Antibody Fv edits against a MaoC family dehydratase N-terminal domain, round by round

The target is a MaoC family dehydratase N-terminal domain-containing protein from Hyphomicrobiales.

Target sequence: MDSVAERYAEEQRSRYRGAVTERVEAGRVRDYLLALESDLTDPSEPVPPLFLLSLGRNRRPHLNRLPGGTVNASDEFEFFGDVFIGEDITVKTELRSVEKKAGSSRDLYLITAEKLYHNAAGELVARRINSILRWD

Starting antibody Fv, heavy and light variable domains: VH: EVQLVQSGGGLVQPGRSLRLSCTASGFTFSDYDNSWVRQAPGKGLEWVGFIESKADGYTTEYAASVKGRFTISRDDSKSIAYLQMNSLKTEDTAVYYCTREKPNDTYWGQGTLVTVSS VL: DVVMTQSPLSLPVTPGEPASISCRSSQSLVDDDGDDVLDWYLQKPGQSPQLLIYLASNRASGVPDRFSGSGSGTDFTLKISRVEAEDVGVYYCMQSLSIPSITFGPGTKVDIK

Predicted complex (target, then binder):
Amino acid sequence: MDSVAERYAEEQRSRYRGAVTERVEAGRVRDYLLALESDLTDPSEPVPPLFLLSLGRNRRPHLNRLPGGTVNASDEFEFFGDVFIGEDITVKTELRSVEKKAGSSRDLYLITAEKLYHNAAGELVARRINSILRWD
Amino acid sequence: EVQLVQSGGGLVQPGRSLRLSCTASGFTFSDYDNSWVRQAPGKGLEWVGFIESKADGYTTEYAASVKGRFTISRDDSKSIAYLQMNSLKTEDTAVYYCTREKPNDTYWGQGTLVTVSS
Amino acid sequence: DVVMTQSPLSLPVTPGEPASISCRSSQSLVDDDGDDVLDWYLQKPGQSPQLLIYLASNRASGVPDRFSGSGSGTDFTLKISRVEAEDVGVYYCMQSLSIPSITFGPGTKVDIK
Repeated sequence: MDSVAERYAEEQRSRYRGAVTERVEAGRVRDYLLALESDLTDPSEPVPPLFLLSLGRNRRPHLNRLPGGTVNASDEFEFFGDVFIGEDITVKTELRSVEKKAGSSRDLYLITAEKLYHNAAGELVARRINSILRWD
Repeated sequence: EVQLVQSGGGLVQPGRSLRLSCTASGFTFSDYDNSWVRQAPGKGLEWVGFIESKADGYTTEYAASVKGRFTISRDDSKSIAYLQMNSLKTEDTAVYYCTREKPNDTYWGQGTLVTVSS
Repeated sequence: DVVMTQSPLSLPVTPGEPASISCRSSQSLVDDDGDDVLDWYLQKPGQSPQLLIYLASNRASGVPDRFSGSGSGTDFTLKISRVEAEDVGVYYCMQSLSIPSITFGPGTKVDIK
């Protein structure tokens, strides 16, 4: 498509790339369970799979305050293996696409990113593909 | 119409607990962060804490003045956010507001008064 | 913690006249993207607060263009080009650069003289 969409994609790339390794801390898992009013689990049991969504993120609250607007378009999460407290998880984020929506009367972009979750042995334990619609 | 309707306030003695509720309607609650802000009578605004959306893994953060005593939780299936306040002190007396966080919109509940007094 | 101050704390105004409110932070509010993470809220009498300005200079949805925000780093200003009766209330600046130290200024009460 046009070079405007390609420039926008280049500008977005720094938001959607990187690799972060985080240790699964008992306190964070406990806070997750309390946030959902779930029973506390034995630390020897696997963490809830959706806890992994808290890993590999920029934790500054202003990220939700970008100019313009956004809405979620899709979010797919696949879980391939158990994760335990004390494990190191590496989260790799990659921008998959930025698509200008055809026929729109405003600049509207569909942004798709992928996160891959690997344990210390290099095994893929989870994968997330998320799309948002964004306008300025 | 976006609405945040609050309940659960009242008068309690120091050292006791109280739980506030914030019921959301008119939007997909699970897509949004929830924050709590309080205002002591005749005073300014003070941030209390937040809980992030499902997509961000429900992470929580708290102001130092309440950390360890207050817990923010949510039930996305019912579109309700909760503020559990334990070990209440007289300085916790305030109107408590729940909010939906987005950059160019403000949606605040009506506020609920919590009075902590002997 | 980031300390926020405002001046004046009380601002009597005449309708139709301009008004200006200052907010100062103890630390730079510039984030890694170069944005100033500073918001302005208005709390009208008997109401919940409402967002006026986000990221120092952007008007929130539905906010009249007589409101404008400016400044950077540690010094910020909210201006009302022509005050209207409906603009009375308490104006707060807020920083959200660093959690858990999200903080509000002490407020500026704007009232009709």

The structures and the binding outcomes below are all computed; none of them has been measured. Residues are numbered sequentially along each chain as shown, not by an antibody numbering scheme.

1. Round 1 makes the edit D56Y in the heavy chain of the starting design. Asp56 sits in CDR-H2, where it packs against the target's Arg57 and forms a salt bridge with it. The edited design is far inferior by the score, so Asp56 stays. With Tyr56, the model no longer settles on a convincing way for the antibody to dock, so there are no new contacts to read. A likely reason is charge: tyrosine is neutral at normal pH and cannot replace the salt bridge that aspartate makes with an arginine.

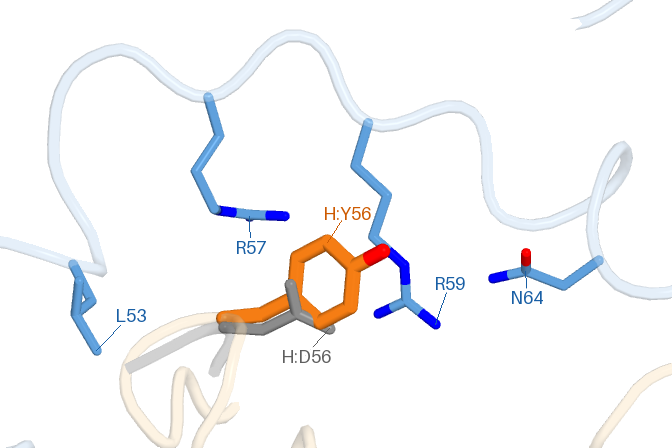
Heavy D56Y, with the old side chain in gray, the new one in orange and the target's Leu53, Arg57, Arg59 and Asn64 in blue. In every panel, a dashed line is a polar contact in that particular model; some don't hold up in repeat predictions, and the text doesn't count them.

2. Round 2 turns to the light chain with D31W, again on the starting design. Asp31 is in CDR-L1 and comes only marginally close to the target's His62. Predicted affinity is higher with the edit, by a plain margin, and light Trp31 is carried forward in the best design so far. Curiously, Trp31 itself holds no lasting contact with the target in this model. The gains appear at other residues: heavy Asn104 now packs on Gly68, light Tyr54 on Pro67 and light Leu55 on Leu66. Tryptophan offers a large aromatic surface where aspartate had a small charged one, but these contacts don't show directly how that helps.

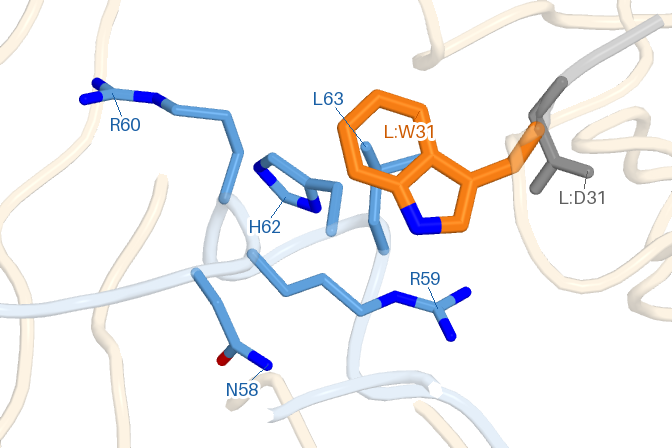
Light D31W, shown with the target's Asn58, Arg59, Arg60, His62 and Leu63.

3. Round 3 tests heavy P103L. Pro103 is in CDR-H3, and in the best design so far it packs against the target's Arg65 and Thr70. The score hardly moves, and Pro103 is kept. Leu103 packs on Gly69 and Thr70 instead, and its backbone hydrogen-bonds to the backbone of Asn64. Meanwhile, three contacts elsewhere disappear: heavy Thr59 on Ser54, heavy Asn104 on Gly68 and light Leu55 on Leu66. The gains and losses may roughly cancel, since both side chains are nonpolar and both find something to pack against.

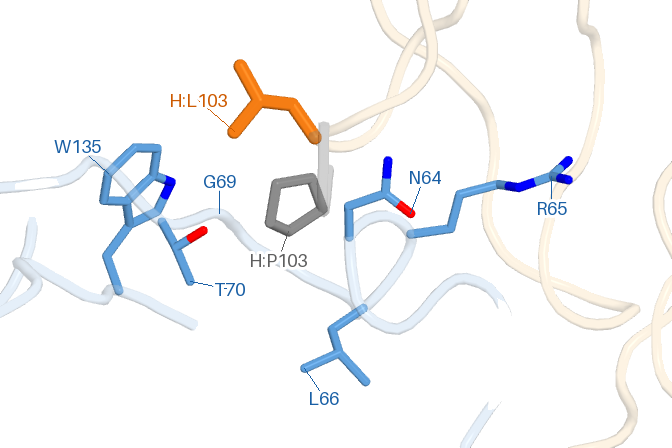
Heavy P103L, shown with the target's Asn64, Arg65, Leu66, Gly69, Thr70 and Trp135.

4. Round 4 is light Y54R. Tyr54 is a framework residue just before CDR-L2. It packs on the target's Arg65 and Pro67, and its side chain hydrogen-bonds to the backbone of Gly68. For all that, the edited design comes out about level with the best design so far, which remains in place. Arg54 has only loose contact with Leu63, Asn64 and Arg65, and heavy Asn104 stops packing on Gly68. On the other side of the ledger, light Asp32 gains a salt bridge with the target's Arg15. That new pairing of opposite charges may offset what the tyrosine gave up.

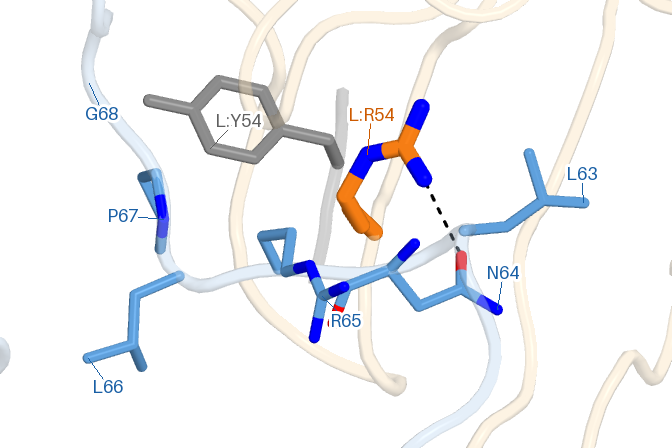
Light Y54R, shown with the target's Leu63, Asn64, Arg65, Leu66, Pro67 and Gly68.

5. Round 5 goes back to CDR-H2 with heavy I51S. Ile51 packs against the target's Ala35, a contact between two nonpolar side chains. By the score the edit is inferior by a large margin, and Ile51 stays. The model finds no dependable docking arrangement for the Ser51 version, so its contacts can't be compared. Serine is smaller and more polar than isoleucine, and the loss of greasy surface against Ala35 is the probable cause.

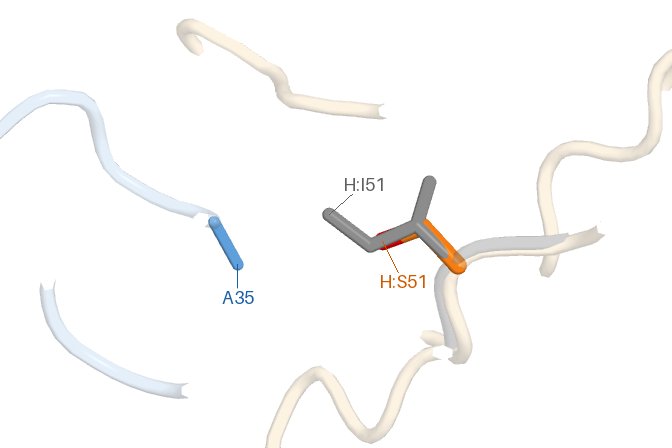
Heavy I51S, with the variant laid onto the earlier design's pose, shown with the target's Ala35.

6. Round 6 is light G34K. Gly34 is in CDR-L1, three positions after Trp31, and has no lasting contact with the target. The edited design is superior by the score, again by a plain margin, so light Lys34 joins light Trp31 in the best design so far. Lys34 doesn't settle against the target either. What changes is elsewhere: heavy Ser73 gains a hydrogen bond to Glu37, while heavy Asn104 no longer packs on Gly68. Neither change has an obvious link to a lysine in the light chain, so the contacts leave this improvement unexplained.

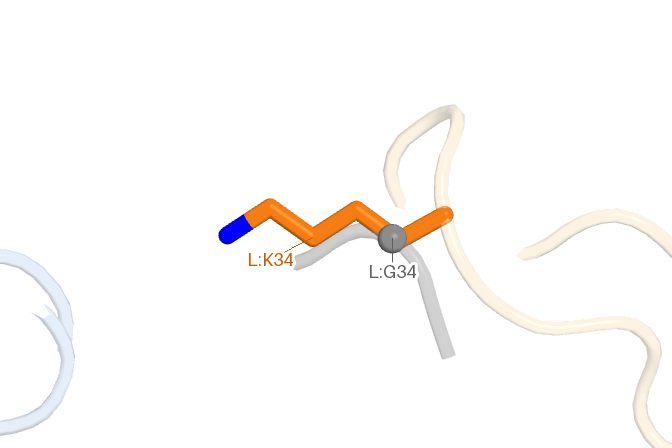
Light G34K, where no target residue is close enough to be drawn.

7. Round 7 is heavy G57S. Gly57 lies in CDR-H2, next to Asp56, and has slight contact with the target's Tyr32, Leu50, Leu53 and Ser54. Predicted affinity is lower after the edit, and Gly57 is retained. On paper, Ser57 gains contacts: its side chain hydrogen-bonds to the backbone of Leu50 and packs on Leu53 and Ser54, while light Trp31 now packs on Pro61. More contacts therefore don't mean a better score here. One plausible reading is that this close-fitting spot has little room for any side chain, even a small one.

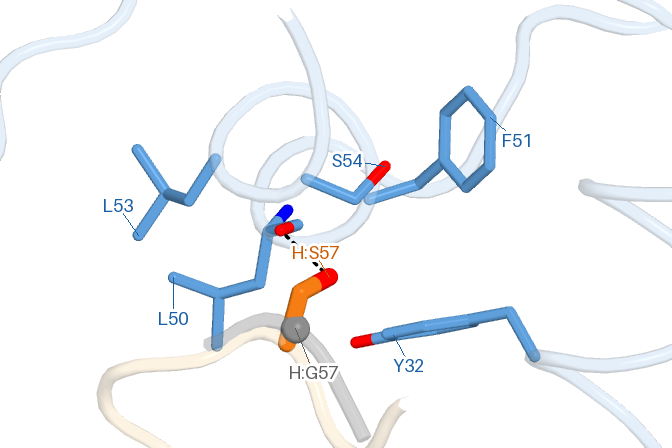
Heavy G57S, shown with the target's Tyr32, Leu50, Phe51, Leu53 and Ser54.

8. Round 8 is heavy N104H. Asn104 is in CDR-H3, and its side chain hydrogen-bonds to the backbone of the target's Gly68. The result is a near tie, and Asn104 is kept. His104 preserves that hydrogen bond and also packs on Gly68, while heavy Glu52 picks up a salt bridge with Arg59. Histidine, like asparagine, is polar and can hydrogen-bond, which probably explains why the swap is tolerated. The extra contacts bring no clear benefit.

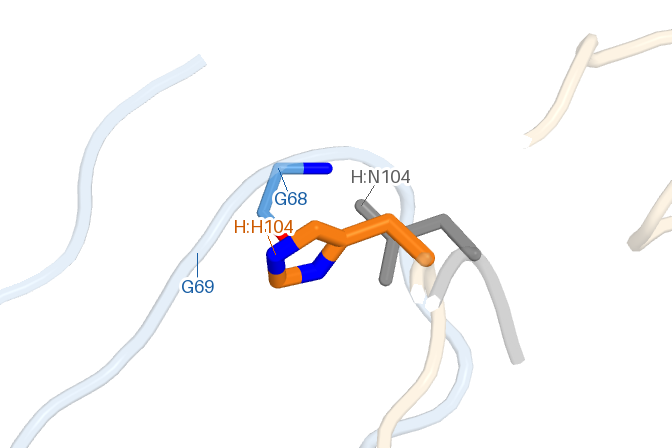
Heavy N104H, shown with the target's Gly68 and Gly69.

9. Round 9 is heavy Y58F, which removes a single hydroxyl group. Tyr58, in CDR-H2, packs on the target's Tyr32 and Leu36. By the score, the two versions are practically equal, and Tyr58 stays. Phe58 packs on the same two residues, and light Val37 now packs on Pro61. The aromatic ring is common to both side chains, so it likely does most of the work at this position, with the hydroxyl adding little.

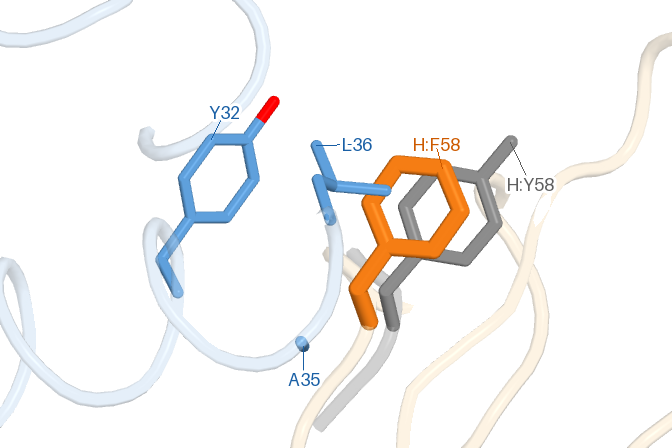
Heavy Y58F, shown with the target's Tyr32, Ala35 and Leu36.

10. Round 10 is light L97Y. Leu97 is in CDR-L3, at the edge of the interface, with no more than a light touch on the target's Pro61. Predicted affinity is essentially unchanged, and Leu97 is kept. Tyr97 touches Pro61 just as lightly, although light Trp31 now packs on that proline. A position with so little contact probably has little influence, whichever of these two side chains it carries.

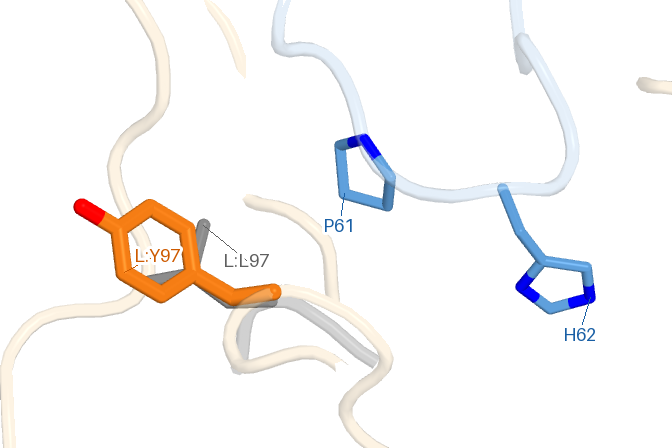
Light L97Y, shown with the target's Pro61 and His62.

11. Round 11 returns to heavy position 104 with N104G. In the best design so far, the Asn104 side chain still hydrogen-bonds to the backbone of Gly68, and glycine has no side chain to do the same. Even so, the score comes out about even, and Asn104 remains. Gly104 has no lasting contact with the target. Together with the histidine result, this suggests that the hydrogen bond contributes little to the predicted affinity, even though it appears in the model.

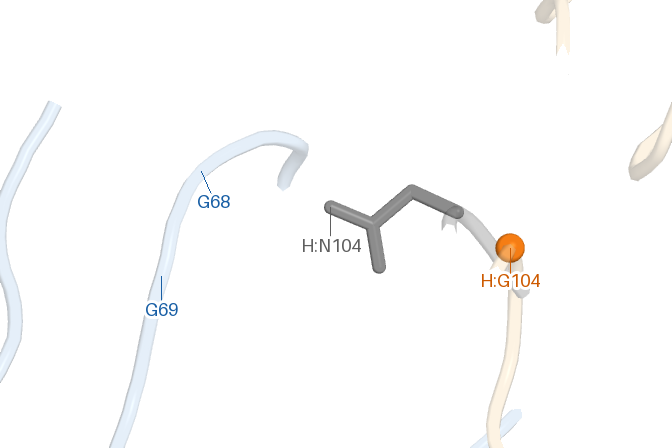
Heavy N104G, shown with the target's Gly68 and Gly69.

12. Round 12 is light V37L, which lengthens a nonpolar side chain in CDR-L1. Val37 only grazes the target's His62. The edit makes no real difference to the score, so Val37 stays. Leu37 does reach further and packs on Pro61, as does light Trp31. In the heavy chain, Lys54 now packs on Leu50, and Pro103 trades Asn64 for Thr70. The added nonpolar contact is chemically reasonable, but the contacts don't show why it fails to raise the score.

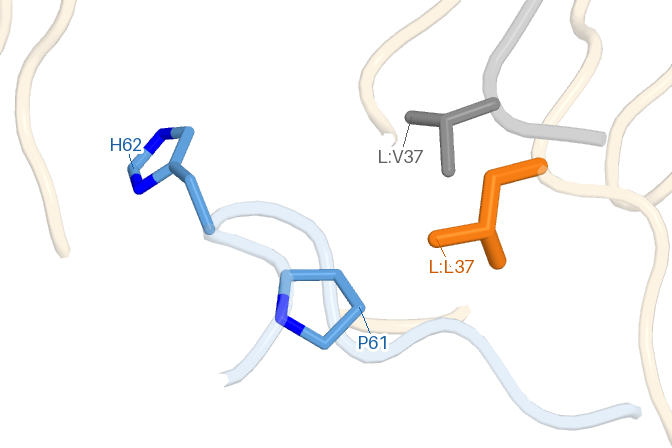
Light V37L, shown with the target's Pro61 and His62.

13. Round 13 is light W31F, a second look at the position edited in round 2. In the best design so far, Trp31 packs on the target's Arg60, His62 and Leu63. Phenylalanine scores about the same, and Trp31 is kept. Phe31 shifts its packing to Arg59 and Arg60. Aromatic rings pack well against arginine side chains, so either aromatic residue may suit this arginine-rich patch.

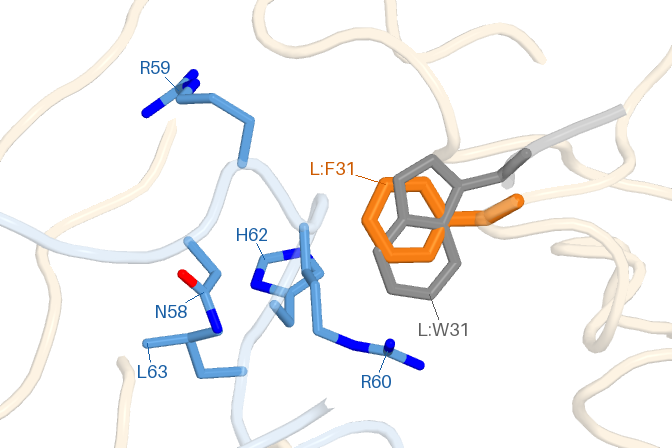
Light W31F, shown with the target's Asn58, Arg59, Arg60, His62 and Leu63.

14. Round 14 is heavy Y58S, at the position where phenylalanine was tried in round 9. Tyr58 still packs on the target's Tyr32 and Leu36. The edited design is far inferior by the score, and Tyr58 stays. As with Ser51, the model gives no trustworthy docked arrangement. Serine keeps a hydroxyl but loses the ring, whereas phenylalanine does the reverse and holds level, so the ring is the likely essential part.

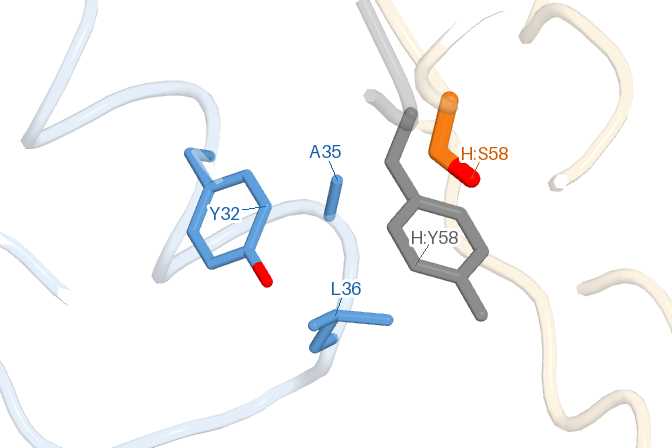
Heavy Y58S, with the variant laid onto the earlier design's pose, shown with the target's Tyr32, Ala35 and Leu36.

The overall best is the design that came out of round 6: the starting antibody with light D31W and light G34K, and its heavy chain unchanged. Its predicted affinity is far higher than that of the starting design.

Final sequence, heavy and light variable domains: VH: EVQLVQSGGGLVQPGRSLRLSCTASGFTFSDYDNSWVRQAPGKGLEWVGFIESKADGYTTEYAASVKGRFTISRDDSKSIAYLQMNSLKTEDTAVYYCTREKPNDTYWGQGTLVTVSS VL: DVVMTQSPLSLPVTPGEPASISCRSSQSLVWDDKDDVLDWYLQKPGQSPQLLIYLASNRASGVPDRFSGSGSGTDFTLKISRVEAEDVGVYYCMQSLSIPSITFGPGTKVDIK

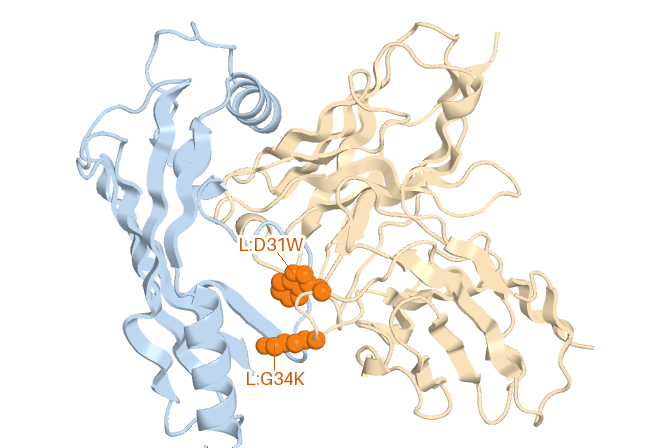
The whole final complex, with the target in pale blue, the binder in pale orange and the side chains that differ from the start as orange spheres.

What this target wants from a binder, as far as these predictions go, is first of all a well-fitted CDR-H2. They favor a nonpolar side chain at heavy 51 against Ala35, an aromatic ring at heavy 58 against Tyr32 and Leu36, and an acid at heavy 56 to pair with Arg57. Heavy 57 is best left as glycine. The changes to avoid are serine at 51, 57 or 58 and tyrosine at 56, though 51, 56 and 57 were each tested with only one replacement.

On the light chain, the predictions favor a large aromatic residue at position 31, near Arg60, and tryptophan and phenylalanine do about equally well there. Lysine at 34 is also favored, but for no visible reason, so it is a weaker guide to other designs. Heavy 103 and 104 and light 37, 54 and 97 tolerate the changes tried, even when contacts come or go.

Several other charged pairs recur in the model: heavy Arg19 with Glu37, heavy Glu52 with Arg57 and light Asp39 with Arg65. They fit a target surface rich in arginine with an acidic residue nearby, and keeping them is sensible, but no round edits those antibody residues, so their importance remains untested.